# Fitting a minibinder to a ParB/Sulfiredoxin domain

How does a helical binder grip a surface where greasy side chains, charges and exposed backbone lie side by side? Covering nonpolar atoms is favorable, but a polar group stripped of water needs a new partner. That is the problem posed by our target, a ParB/Sulfiredoxin domain-containing protein from Hyphomicrobiales.

Target sequence: MTTIILVNDIDSEKLEAVKSEMEKRGAPTIRAIDAGDHLIAVEGSHRLRAAEELGLAVNIEIVDVDGAVDLDTLDWDDNGWFDERIVSGREFIEGFTRNPFPAGQQVAEIEVA

Starting minibinder, 82 residues: SEDAKKFLEAGKKILEDLKNGKISKEEARKAFLIKLKEVPGKSLLLAVQLLQIEIYKIFKDNPKEYKEVHKVLLDAYEEAKQ

Here is the predicted structure of the unmutated complex.
Amino acid sequence: MTTIILVNDIDSEKLEAVKSEMEKRGAPTIRAIDAGDHLIAVEGSHRLRAAEELGLAVNIEIVDVDGAVDLDTLDWDDNGWFDERIVSGREFIEGFTRNPFPAGQQVAEIEVA
Amino acid sequence: SEDAKKFLEAGKKILEDLKNGKISKEEARKAFLIKLKEVPGKSLLLAVQLLQIEIYKIFKDNPKEYKEVHKVLLDAYEEAKQ
Repeated sequence: MTTIILVNDIDSEKLEAVKSEMEKRGAPTIRAIDAGDHLIAVEGSHRLRAAEELGLAVNIEIVDVDGAVDLDTLDWDDNGWFDERIVSGREFIEGFTRNPFPAGQQVAEIEVA
Repeated sequence: SEDAKKFLEAGKKILEDLKNGKISKEEARKAFLIKLKEVPGKSLLLAVQLLQIEIYKIFKDNPKEYKEVHKVLLDAYEEAKQ
């Protein structure tokens, strides 16, 4: 099991819809930053929670800390924390950690495929 | 990691004391720092993020206090990284 930080709040209706779709399509592929002892998801909070609840493994695409994160591809609002739309994985972690409204942050335990 | 989860349990107790007025924000910052220094460097970020989630849960209905307590932890984290 791998600890992963989810960057969004979970909407119950959306979660149930995602679980239903996941039962049809199988394991999701999710981008995450490797932070050493854990992962920080840059996307897919509902898919990750759904996979955890269904007991499905998750395919993780690692974004290196020096790699690029295009904020406009994410499913959450950065609340103006970043001036640029493409940031490094390191910049993403730092901005996300330093800002006082990490609303919707949650933790999950997942099996990585 | 078990180290980050151990910090989380200690941090929850510090947050409870802070919320109940038993300690000041400066006393909480010092307590967080002591406990963060016990966390291995590779687990330090996870430890901070787990407690940030708890701070949000406890203080989300008081945005001013949430911002202040978040800063208390962040200041301790920045010092512990050194």

Every structure and effect on binding here is a computed estimate, presumably reasonable but not measured. Each candidate mutates the baseline, meaning the best binder so far, and replaces it only by doing better.

## L45F

Q: Binder L45, on helix 3, rests against target H38, I93 and T97. Would you expect phenylalanine to loosen the hold?

A: Yes, the predicted hold loosens. F45 meets target A35, H38 and I40, and the binder's salt bridge to target R98 disappears. The larger ring may shift how the binder sits.

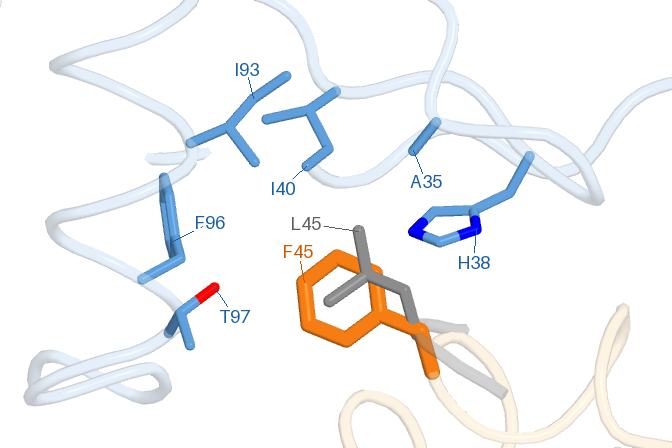
L45F near target H38, I93 and T97, with the old side chain gray, the new one orange and target residues blue. Here and below, any dashes link polar atoms that lie close in one sampled model; some don't hold up in repeat predictions, and the text doesn't count them.

## Q49H

Q: Binder Q49, on helix 3, touches target I5 and I40 and hydrogen-bonds to H38. Does histidine leave the target bound more firmly?

A: Yes, more firmly in the model, and Q49H enters the baseline. H49 contacts target I5, F96 and T97 and hydrogen-bonds to H38 and T97. A flat ring with polar nitrogens seems to suit this mixed pocket.

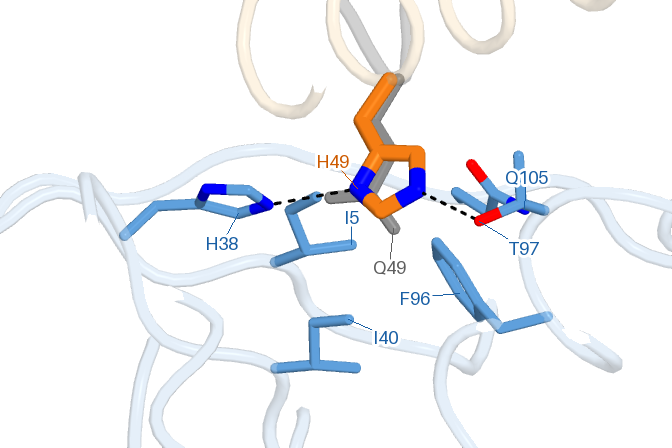
Q49H among target I5, H38, F96 and T97.

## H49L

Q: What happens when leucine replaces binder H49, with its hydrogen bonds to target H38 and T97?

A: Predicted binding deteriorates sharply. No reliable arrangement of the complex emerges, so blaming leucine's lack of polar atoms is only an inference.

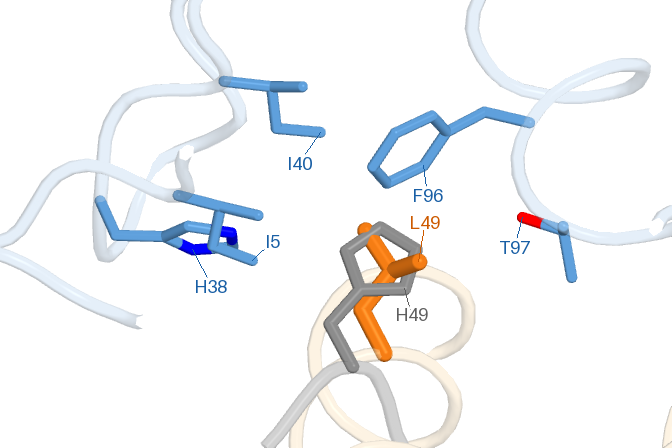
H49L beside target H38, F96 and T97.

## H49Q and Y66G

Q: Binder H49 links target H38 and T97, while Y66, on helix 4, touches target P100 and bonds to the F101 backbone. Would you expect glutamine and glycine, respectively, to loosen the hold?

A: Yes, the modelled hold loosens. Q49 keeps only target I5 and H38, and G66 makes no lasting contact. Glutamine has already trailed histidine, but glycine's share is unknown.

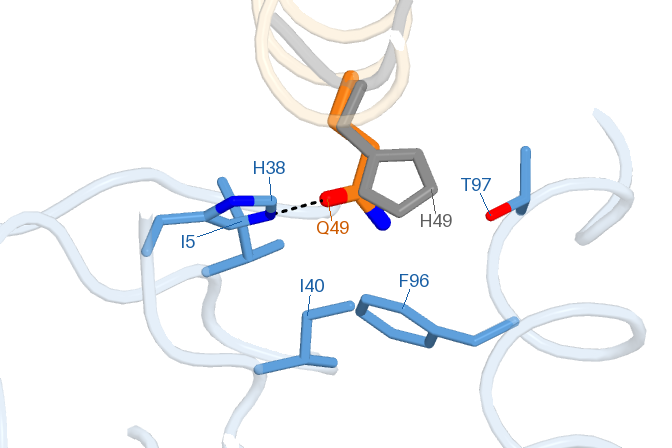
H49Q near target I5, H38 and T97.

## H70F

Q: Binder H70, on helix 4, lies against target N99 and P100. Does phenylalanine hold the target more firmly?

A: No, about as firmly by prediction, so H70 stays. F70 keeps both neighbors and adds target R98, suggesting that either ring can cover this loop.

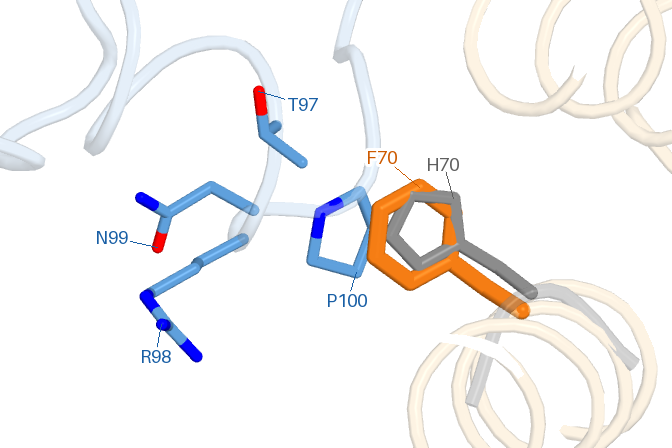
H70F beside target R98, N99 and P100.

## Q52K and E78D

Q: Binder Q52, on helix 3, bonds to the target's T97 backbone, and E78, on helix 4, pairs with target R98. What happens with lysine at 52 and aspartate at 78?

A: Predicted binding improves, and both mutations join the baseline. K52 hydrogen-bonds to the target backbone at F96 and N99, while D78 preserves the salt bridge. Lysine's amine plausibly suits backbone carbonyls, though neither mutation can be credited alone.

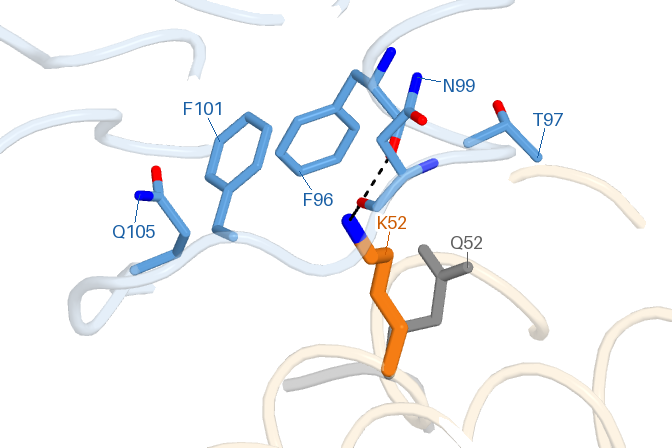
Q52K near target F96, T97 and N99.

## H49D

Q: Binder H49 now nestles among target I5, H38, F96 and T97. Would you expect aspartate to loosen the hold?

A: Yes, the computed hold loosens. D49 still hydrogen-bonds to target H38 and T97 but packs only against I5 and F96. Those bonds apparently cannot offset a smaller surface or the cost of burying charge.

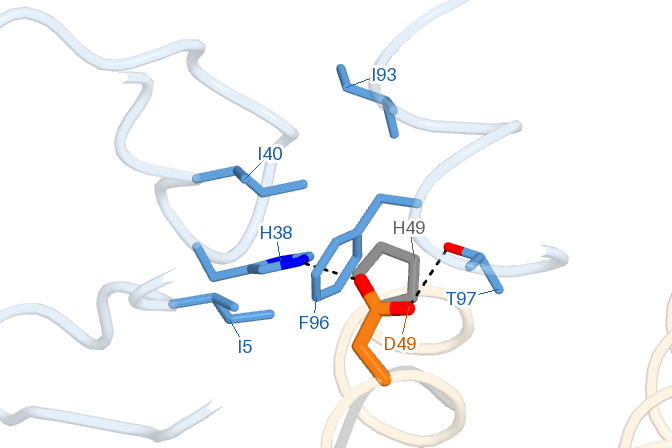
H49D among target I5, H38, F96 and T97.

## H49M and K81E

Q: Binder H49 bonds to target H38 and T97, while K81, on helix 4, sits near the likewise positive target R98. Do methionine at 49 and glutamate at 81 bind more firmly?

A: No, far less firmly in the model. E81 gains a salt bridge to target R98, but M49 touches target I40, F96 and T97 without hydrogen bonds. The leucine result casts suspicion on methionine, although this pair cannot prove it.

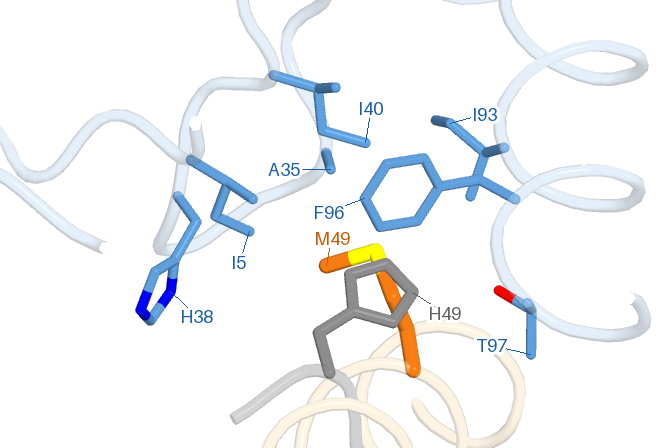
H49M beside target I40, F96 and T97.

## Y56F

Q: Binder Y56, on helix 3, touches target A103 and G104 and bonds to the latter's backbone. What happens when phenylalanine takes its place?

A: Predicted binding stays about level, and Y56 remains. Lacking the hydroxyl, F56 loses the bond but rests on target P102 and A103, which may compensate.

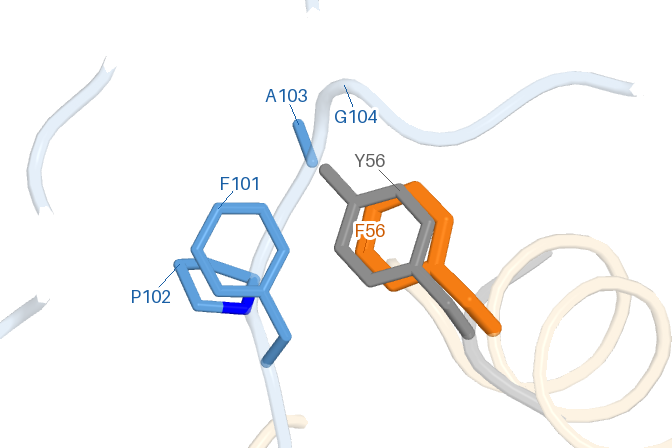
Y56F near target P102, A103 and G104.

## L45N

Q: Binder L45 now leans only on target H38. Would you expect asparagine to loosen the hold?

A: Yes, the predicted hold loosens greatly. N45 touches target I93 and bonds to T97, while binder H49 loses its hydrogen bonds. A polar newcomer may disrupt its neighbor's network.

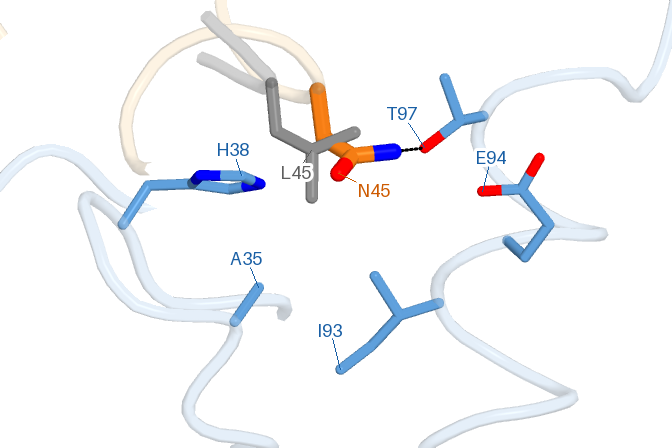
L45N beside target H38, I93 and T97.

## H49Q and K81A

Q: Binder H49 contacts target I5, H38, F96 and T97, and binder K81 faces target R98. Do glutamine at 49 and alanine at 81 give a firmer grip?

A: No, the modelled grip weakens. Q49 bonds to target H38 and T97 but packs only against F96, and A81 has no stable partner. Removing a repulsion probably cannot make up for the missing ring.

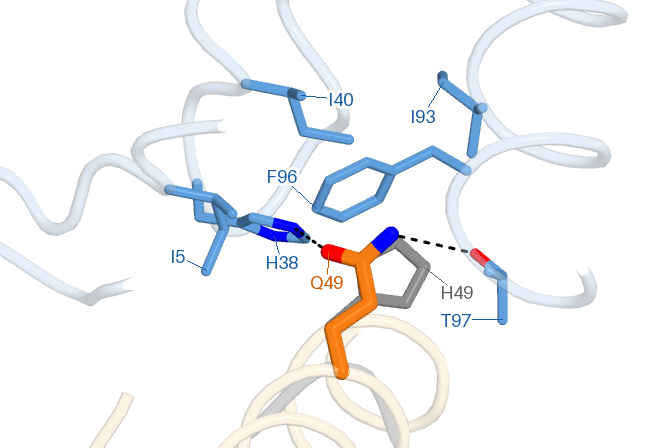
H49Q near target H38, F96 and T97.

## D78R

Q: Binder D78 forms a salt bridge with target R98. What happens when it becomes arginine?

A: Predicted binding deteriorates severely. R78 finds no lasting contact, presumably because attraction has become repulsion.

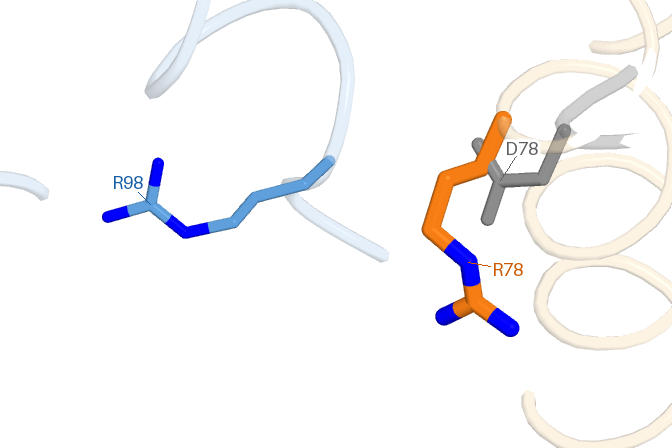
D78R with target R98.

## L74I

Q: Binder L74, on helix 4, covers target T97 and R98. Would you expect its isomer, isoleucine, to loosen the hold?

A: No, the predicted hold tightens, and L74I joins the baseline. I74 has the same partners, so its own contacts offer no explanation. Binder K52 gains a hydrogen bond to target Q105 and binder I53 reaches target Q106, perhaps because the helices settle differently.

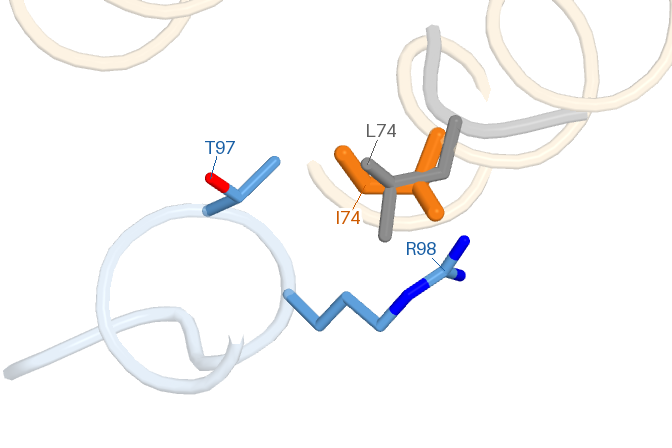
L74I beside target T97 and R98.

## D78Y

Q: Does tyrosine, replacing binder D78 opposite target R98, leave the target bound more firmly?

A: No, less firmly by prediction. Y78 lies against target R98 and hydrogen-bonds to E94, apparently an incomplete substitute for the charge pair.

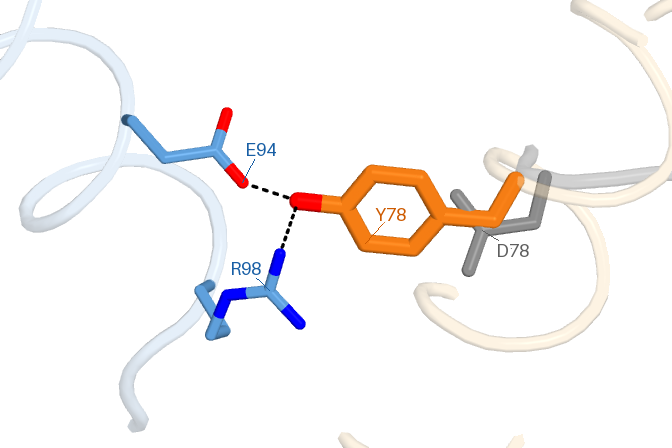
D78Y near target E94 and R98.

## L46V and Y56F

Q: On helix 3, binder L46 touches target D37 and H38, while binder Y56 lines the target loop from P102 to Q105. What happens with valine at 46 and phenylalanine at 56?

A: Computed binding falls steeply. V46 meets only target A35, and F56 loses steady contact. Y56F alone is neutral on an earlier baseline, so the shorter valine or the combination may be responsible.

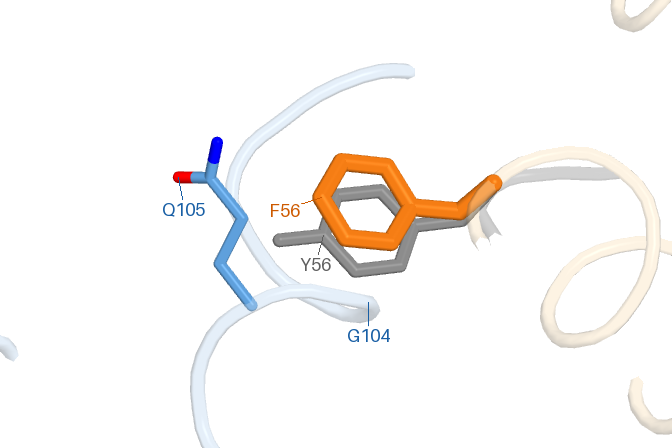
Y56F near target G104 and Q105, with the old binder overlaid on the new pose.

## L45F and H70Y

Q: Binder L45 touches target H38, while binder H70 covers target R98 through P100 and bonds to the T97 backbone. Would you expect phenylalanine at 45 and tyrosine at 70 to loosen the hold?

A: Yes, this candidate's predicted hold is much looser. F45 adds target I93 and T97, and Y70 keeps the backbone bond but packs only against target P100. Binder H49 loses target H38. Added bulk may unseat the interface, though the mutations' shares are unresolved.

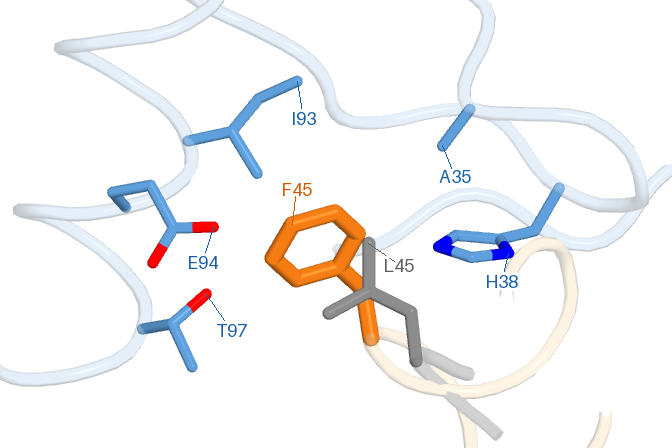
L45F among target H38, I93 and T97.

## I53Y

Q: Binder I53, on helix 3, fits against target I5, Q105, Q106 and V107. Does tyrosine bind more firmly?

A: No, far less firmly in the model. Y53 keeps the other partners, but both it and binder H49 lose target I5. The ring is probably too large here.

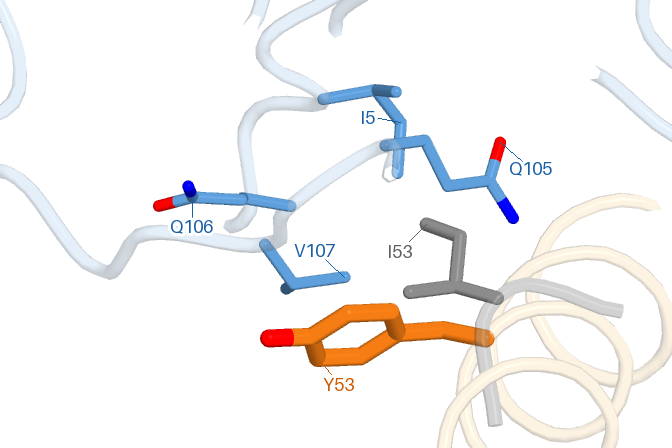
I53Y near target I5, Q105, Q106 and V107.

## What the predictions favor

The best design carries Q49H, Q52K, L74I and E78D. Its interface is confidently modelled, and its predicted binding is far better than the starting binder's.

Final sequence: SEDAKKFLEAGKKILEDLKNGKISKEEARKAFLIKLKEVPGKSLLLAVHLLKIEIYKIFKDNPKEYKEVHKVLIDAYDEAKQ

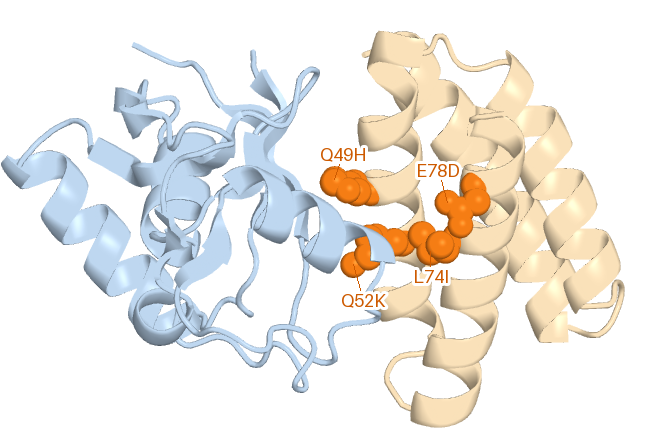
The final complex, with the target pale blue, the binder pale orange and mutated side chains as orange spheres.

On binder helix 3, the predictions favor histidine at 49, which combines ring packing with hydrogen bonds to target H38 and T97. Around it they favor medium aliphatic side chains: leucine at 45, isoleucine at 53 and probably leucine at 46. The target stretch from F96 to Q105 is met by binder lysine at 52, whose benefit is seen only together with E78D, and by aromatic rings at 56, 66 and 70. Phenylalanine is tolerated singly at 56 or 70.

On helix 4, the predictions favor isoleucine at 74 and an acid at 78, facing target R98. They argue against a positive charge at 78, bulky rings at 45 or 53, asparagine at 45 and nonpolar replacements at 49.